The target is a bacterial Rieske domain-containing protein: MAFARAAKTNEITPGTIREFQVEGKAIALANVGGKFYAINNTCLHRGGPLGQGVMDKNIVTCPWHGWQYDVTTGKISQNPAVGVDCYRVEVRGEDIFVDADSPC

The starting binder is a nanobody: EVQLVESGGGLVQPGRSLTLSCAASGFISDNGLMGWYRQAPGKQRELVAAIIGDRAGYADSVKGRFTISRDNAKNSIYLQMNSLRPEDTALYYCALMQGDDDSGPGGIKKYWGQGTQVTVSS

Structure prediction before any mutation:
């Protein structure tokens, strides 16, 4: 269990999501109204990059085949029993830290 | 075309167990999202359990009592239902959500079975 620095807060505009590498994992970091959330970047369908997706409120749409996820939980919007992993996030000053081994 | 056929429903006493089966015919992608939904009379259909790849998830009302599993060789999923309660009484549907790999965004298809009745009653 270890938090690692993933990004600065100003690298992710409110209402957007971007991918980052955090300790060998591709992580999608979302800014929802000034709050930051982290999910695994790999869409369950065919591996599409969620961090290149389009946000609407807390929902990201994968750019490849349109699967949708709630970034606050990692769950598929239309079937919230399953989803991608979500991770704990801490903001420390201007830096965003992610613990890629701990569920959100 | 995919067809889903549920089986295993019946009348059981509270506290007992039942296993539902869903056999799929046609092409099922190895990343298809399969699951079980249920609908009691006069209520909305609700998600019970789902599985995609090796990930499974459950509605809060069934966690710890129900287990979903998948047998890719038989193109089937199962729902083991333990410690059944009267509120589990419903028509249980098997469902599949998968994309056509060539369709791009919005090519997601949903398929439903006919349902199998589970009645939990003294």
């Amino acid at each position: 269990m270890a938090f690692a620095r993933a990004a600065k807060t100003n690298e992710i505009t409110p209402g957007t999501i971007r991918e980052f590498q955090v300790e060998g994992k591709a992580i999608a970091l979302a800014n929802v109204g000034g709050k930051f959330y982290a999910i695994n970047n790999t869409c369950l369908h065919r591996g599409g990059p969620l961090g290149q997706g389009v946000m609407d409120k807390n929902i990201v749409t994968c750019p490849w085949h349109g699967w949708q996820y709630d970034v606050t939980t990692g769950k598929i919007s239309q079937n919230p029993a399953v989803g991608v992993d979500c991770y704990r996030v801490e903001v420390r000053g201007e830096d965003i830290f992610v613990d890629a081994d701990s569920p959100c | 075309e995919v067809q889903l056929v549920e089986s295993g429903g019946g009348l059981v006493q509270p506290g007992r167990s039942l296993t539902l089966s869903c056999a799929a015919s046609g092409f099922i992608s190895d990343n298809g999202l399969m699951g079980w939904y249920r609908q009691a009379p006069g209520k909305q259909r609700e998600l019970v359990a789902a599985i995609i790849g090796d990930r499974a998830g459950y509605a809060d009302s069934v966690k710890g009592r129900f287990t979903i599993s998948r047998d890719n060789a038989k193109n089937s999923i199962y729902l083991q239902m333990n410690s059944l309660r009267p509120e589990d009484t419903a028509l249980y549907y098997c469902a599949l959500m998968q994309g056509d790999d060539d369709s791009g965004p919005g090519g997601i298809k949903k398929y439903w079975g006919q349902g199998t009745q589970v009645t939990v009653s003294s």

The site consists mostly of target loops, spanning Leu44 to Arg46, Pro63 to Trp67 and most of Ile76 to Asp85, with Gly66 and Trp67 in a strand. Numbering runs sequentially along each chain, not by an antibody scheme. All structures and binding effects here are inferred by computation, not measured.

Trial 1 changes the binder's aspartate 30 and arginine 55 to asparagine. Asp30, in CDR1, grazes target Arg46. Arg55, in CDR2, rests against target Leu44, hydrogen-bonds to the Gly83 backbone and forms a salt bridge with Asp85. The predicted effect is negative, so the starting design remains the current lead. No reliable pose emerges, but a short, neutral asparagine cannot supply that salt bridge, which may contribute.

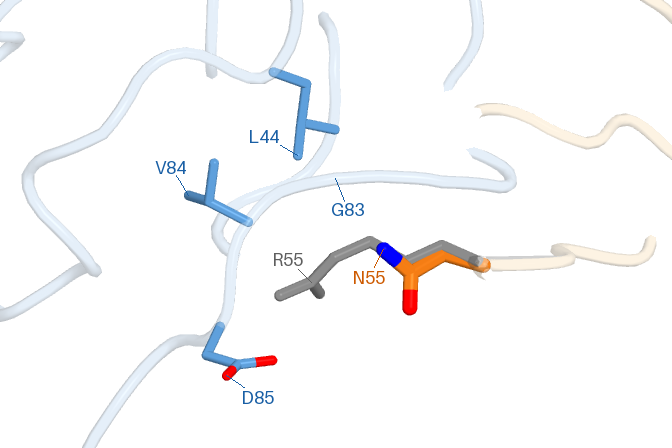
Arginine 55 to asparagine, overlaid on the earlier pose near target Leu44 and Asp85, with the old side chain gray, the new one orange and target residues blue. Only one of the repeated predictions is pictured each time, with dashes for its possible hydrogen bonds; the text goes by what most predictions agree on, which may be fewer bonds.

Trial 2 changes both isoleucine 52 and arginine 55 to tyrosine. Ile52, in CDR2, sits against target Leu44, Trp67 and Val82, while Arg55 reaches Asp85. The variant is a poorer predicted binder. Its placement is uncertain; two bulky rings may crowd this patch while giving up a charge pair.

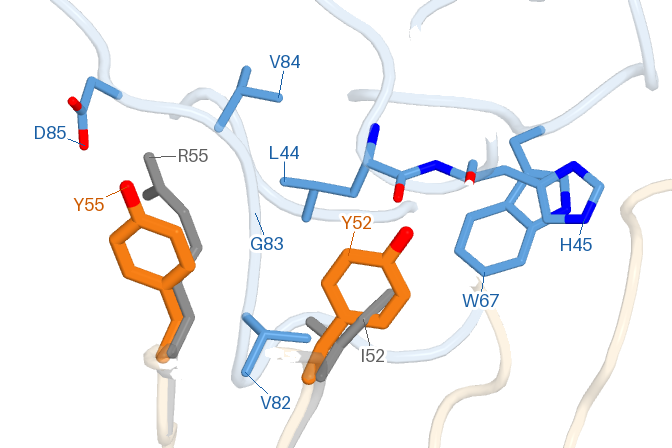
Isoleucine 52 and arginine 55 to tyrosine, overlaid on the earlier pose near target Leu44, Trp67, Val82 and Asp85.

Trial 3 changes asparagine 31 to glycine in CDR1 and glycine 104 to proline in CDR3. Asn31 lies against target His45 and hydrogen-bonds to its backbone; Gly104 skims target Trp64 and His65. The pair is favored by the calculation and enters the current lead. Gly31 only brushes target His45 and Trp67, while Pro104 settles against Trp64. Proline may add nonpolar contact and stiffen the loop, though either substitution could be responsible.

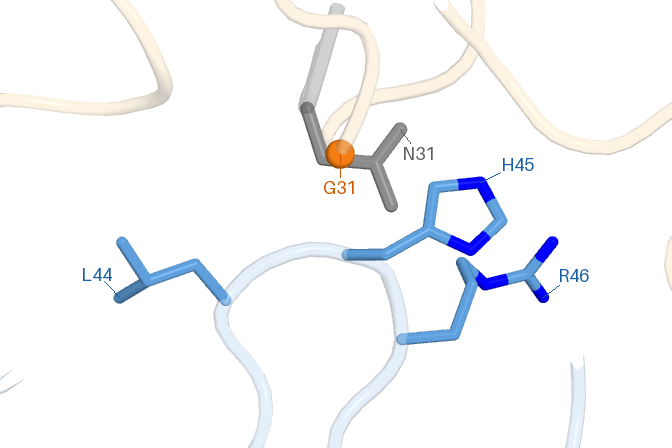
Asparagine 31 to glycine, beside target Leu44, His45 and Arg46.

Trial 4 changes glycine 99 to asparagine and serine 103 to threonine, both in CDR3. The Gly99 backbone hydrogen-bonds to target His45, and Ser103 has no consistent partner. The substitutions are predicted to strengthen binding greatly, and both are kept. Asn99 hydrogen-bonds to target His45, Trp67 and the His65 backbone. Elsewhere, binder Ile52 gains contact with target Ile76, and binder Ile108 loses target Gly66. Thr103 still lacks a partner, so the likelier cause is the new amide, which can both donate and accept hydrogen bonds.

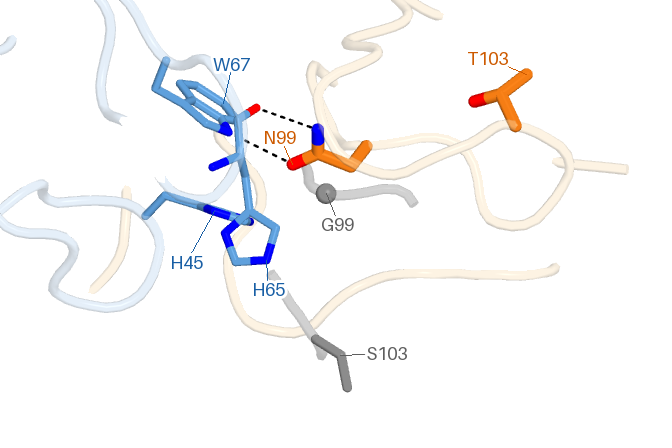
Glycine 99 to asparagine and serine 103 to threonine, with target His45, His65 and Trp67.

Trial 5 changes leucine 33 to glycine and glycine 106 to alanine. Leu33, in CDR1, leans on target Trp67 and Asn79; Gly106, in CDR3, makes no lasting contact. The predicted effect is strongly negative. The complex cannot be modelled confidently, but removing leucine plausibly leaves a gap beside the tryptophan.

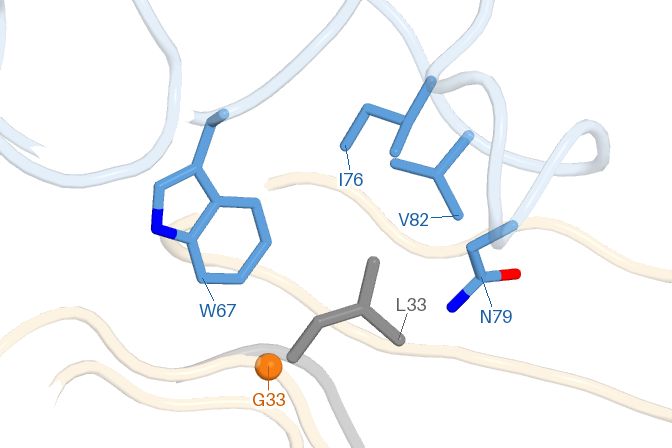
Leucine 33 to glycine, near target Trp67 and Asn79.

Trial 6 changes glycine 31 to alanine and isoleucine 52 to valine. Gly31 lightly meets target His45 and Trp67, and Ile52 covers target Leu44, Trp67, Ile76 and Val82. This is a much poorer predicted binder, with no dependable pose. Valine may underfill the hydrophobic patch, or position 31 may need glycine's backbone freedom in the current lead.

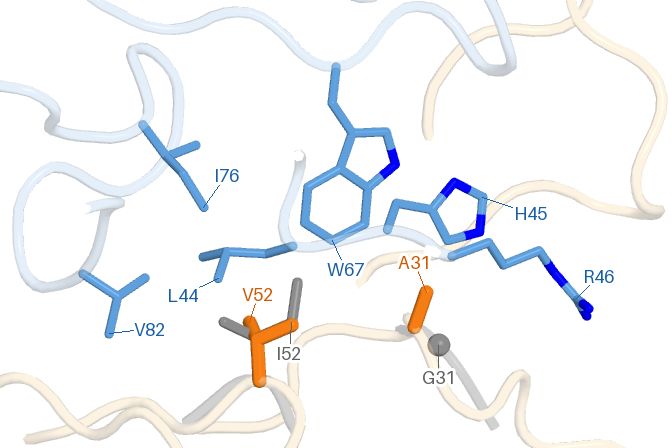
Isoleucine 52 to valine and glycine 31 to alanine, with target Leu44, His45, Trp67 and Val82.

Trial 7 changes asparagine 99 to proline and isoleucine 108 to valine. Asn99 links target His45, His65 and Trp67; Ile108, also in CDR3, rests on that same tryptophan. The calculation strongly disfavors the pair. The geometry is unresolved, but proline lacks the amide behind those hydrogen bonds and may distort the loop.

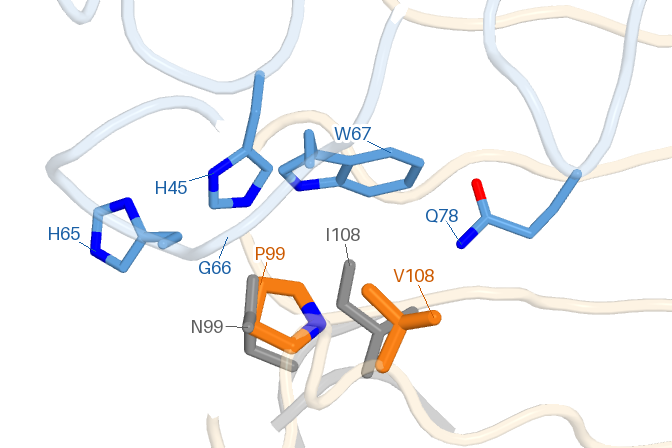
Asparagine 99 to proline and isoleucine 108 to valine, near target His45, His65 and Trp67.

Trial 8 pairs aspartate 30 to arginine with isoleucine 108 to valine. Asp30 sits at the edge of target Arg46, and Ile108 against target Trp67. Binding is predicted to weaken sharply, and no trustworthy pose results. Repulsion between arginines and reduced cover of the tryptophan are both plausible; valine's own effect is not isolated.

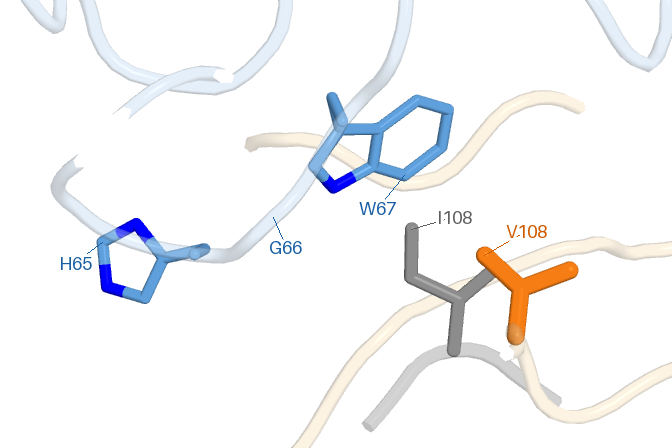
Isoleucine 108 to valine, overlaid on the earlier pose beside target His65, Gly66 and Trp67.

Trial 9 changes glycine 57 to serine and tyrosine 58 to phenylalanine in CDR2. Both old residues graze target Ala81, and Gly57 also skims target Val82. The pair is predicted to be highly deleterious. There is no clear pose, and such faint contacts do not explain the loss.

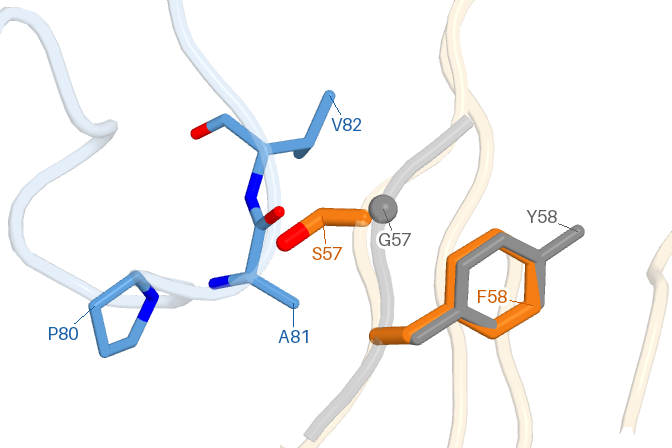
Glycine 57 to serine and tyrosine 58 to phenylalanine, overlaid on the earlier pose near target Pro80, Ala81 and Val82.

Trial 10 changes glycine 57 to isoleucine and isoleucine 108 to tyrosine. Gly57 borders target Ala81 and Val82, while Ile108 meets target Trp67. The predicted effect is strongly negative. With the binder's placement uncertain, crowding is only a guess, though a lack of room at position 57 would fit the serine variant too.

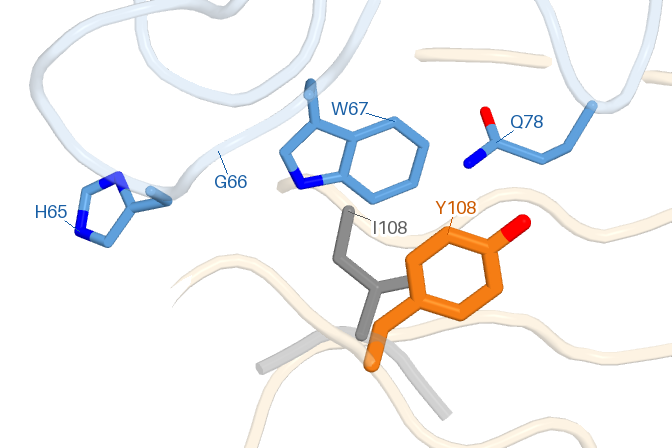
Isoleucine 108 to tyrosine, overlaid on the earlier pose near target Trp67 and Gln78.

Trial 11 changes arginine 55 to isoleucine and glycine 106 to histidine. Arg55 engages target Leu44, Gly83 and Asp85; Gly106 has no regular partner. The combination is predicted to be neutral and is not kept. Ile55 meets target Val82, and His106 lies against target His65 and hydrogen-bonds to the Trp64 backbone. These gains may offset the losses, which include Arg55's contacts, binder Tyr37's hydrogen bond to target Asn79, and binder Ile52's packing against target Trp67 and Ile76.

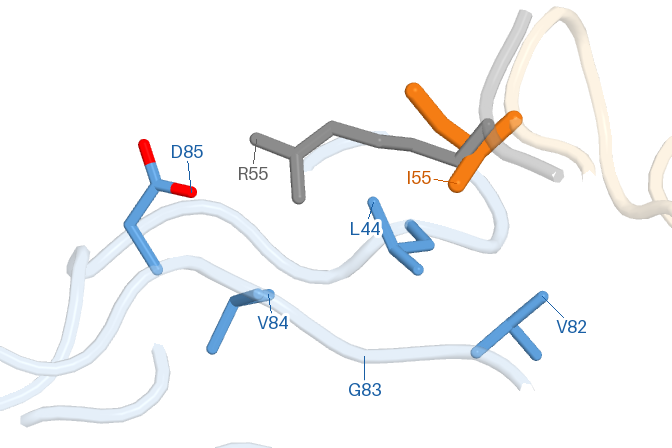
Arginine 55 to isoleucine, near target Leu44, Val82 and Asp85.

Trial 12 changes glycine 31 and leucine 33 to phenylalanine. Gly31 brushes target His45 and Trp67, and Leu33 presses on target Trp67 and Asn79. The variant is a far poorer predicted binder. It cannot be placed reliably, perhaps because the rings do not fit between CDR1 and the target.

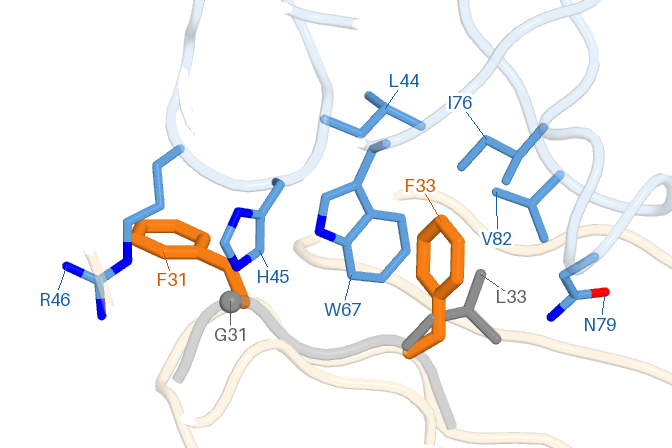
Leucine 33 and glycine 31 to phenylalanine, with target His45, Trp67 and Asn79.

Trial 13 changes isoleucine 52 to leucine and asparagine 99 to phenylalanine. Ile52 fills the patch around target Leu44 and Val82, while Asn99 bonds to target His45, His65 and Trp67. The pair is heavily disfavored by the calculation and yields no convincing pose. Phenylalanine cannot replace those hydrogen bonds, and leucine's different branching may fit less well.

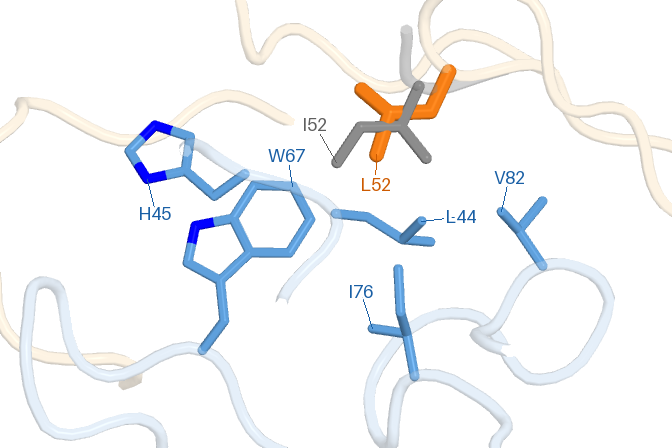
Isoleucine 52 to leucine, among target Leu44, Trp67, Ile76 and Val82.

Trial 14 changes serine 29 to aspartate in CDR1 and proline 105 to tyrosine in CDR3. Ser29 just reaches target Arg46, and Pro105 has no stable contact in the current lead. The substitutions are predicted to be beneficial, and both carry forward. Asp29 forms a salt bridge with target Arg46 and a hydrogen bond with His45. Tyr105 only grazes target Pro63, and binder Asn99 gains packing against target His65. The new charge pair is the likeliest explanation, although it is not tested alone.

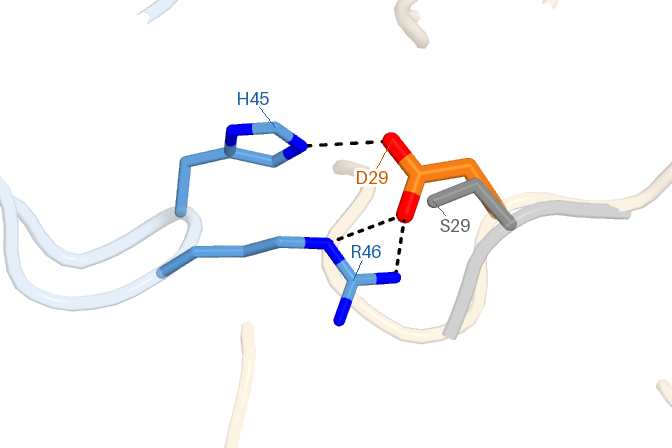
Serine 29 to aspartate, beside target His45 and Arg46.

Trial 15 changes asparagine 99 to serine and tyrosine 105 to arginine. Asn99 joins target His45, His65 and Trp67; Tyr105 skims target Pro63. This is predicted to weaken binding. Ser99 still rests on target His65 and bonds to Trp67, but the bonds to His45 and the His65 backbone disappear, and binder Arg105 finds no lasting partner. Serine is probably too short to span the site.

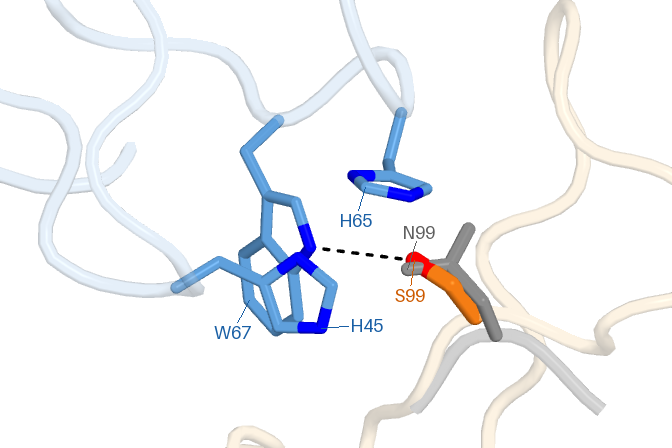
Asparagine 99 to serine, with target His45, His65 and Trp67.

Trial 16 changes aspartate 29 to glutamate and arginine 55 to proline. Asp29 holds target His45 and Arg46, and Arg55 holds target Leu44, Gly83 and Asp85. The predicted effect is large and negative. Glu29 keeps both interactions and adds packing against target His45, but Pro55 merely brushes target Leu44 and Val82. Binder Asp30 loses the salt bridge it makes with target Arg46 in the current lead, and binder Ile52 loses target Ile76. Glutamate may displace its neighbor, while proline removes arginine's polar contacts and may reshape CDR2.

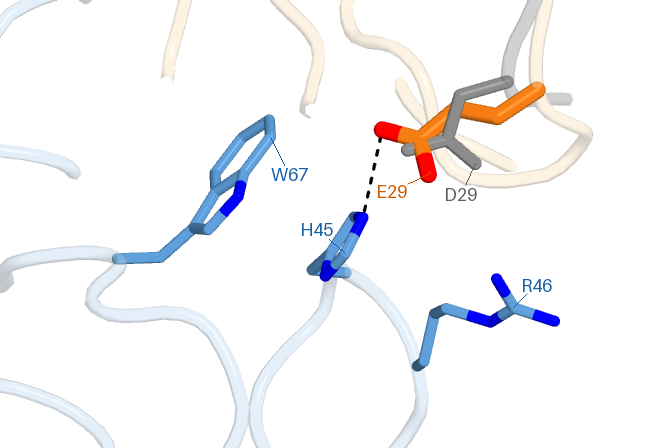
Aspartate 29 to glutamate, near target His45, Arg46 and Trp67.

The best design overall comes from trial 14: EVQLVESGGGLVQPGRSLTLSCAASGFIDDGGLMGWYRQAPGKQRELVAAIIGDRAGYADSVKGRFTISRDNAKNSIYLQMNSLRPEDTALYYCALMQNDDDTPYGGIKKYWGQGTQVTVSS

It carries Asp29, Gly31, Asn99, Thr103, Pro104 and Tyr105. It is a far better predicted binder than the start, with a confidently modelled interface.

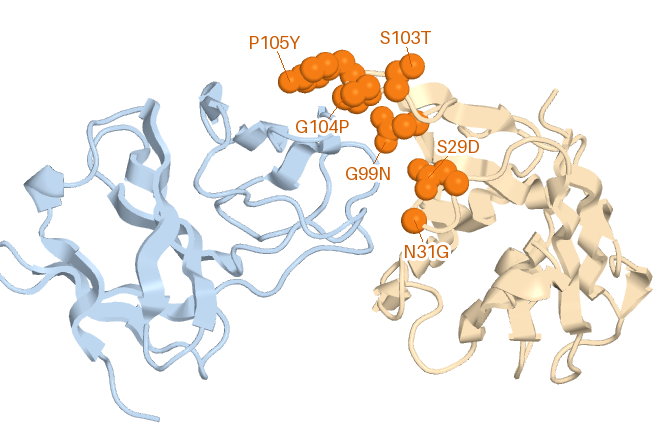
The final complex, with the target pale blue, the binder pale orange and side chains that differ from the start as orange spheres.

For this target, the predictions favor a snug nonpolar core, with binder Leu33, Ile52, Met97 and Ile108 around target Trp67 and framework Leu47 against target Asn79 and Ala81. They favor an amide at binder position 99 to link target His45, His65 and Trp67, and aspartates at 29 and 30 facing target Arg46. Arginine at 55 suits target Asp85, although isoleucine is tolerated alongside histidine at 106. The changes to avoid, all judged in pairs, are resizing or rebranching binder positions 33, 52 and 108, adding side chains to Gly31 or Gly57, replacing Asn99, and placing arginine at 30 or proline at 55.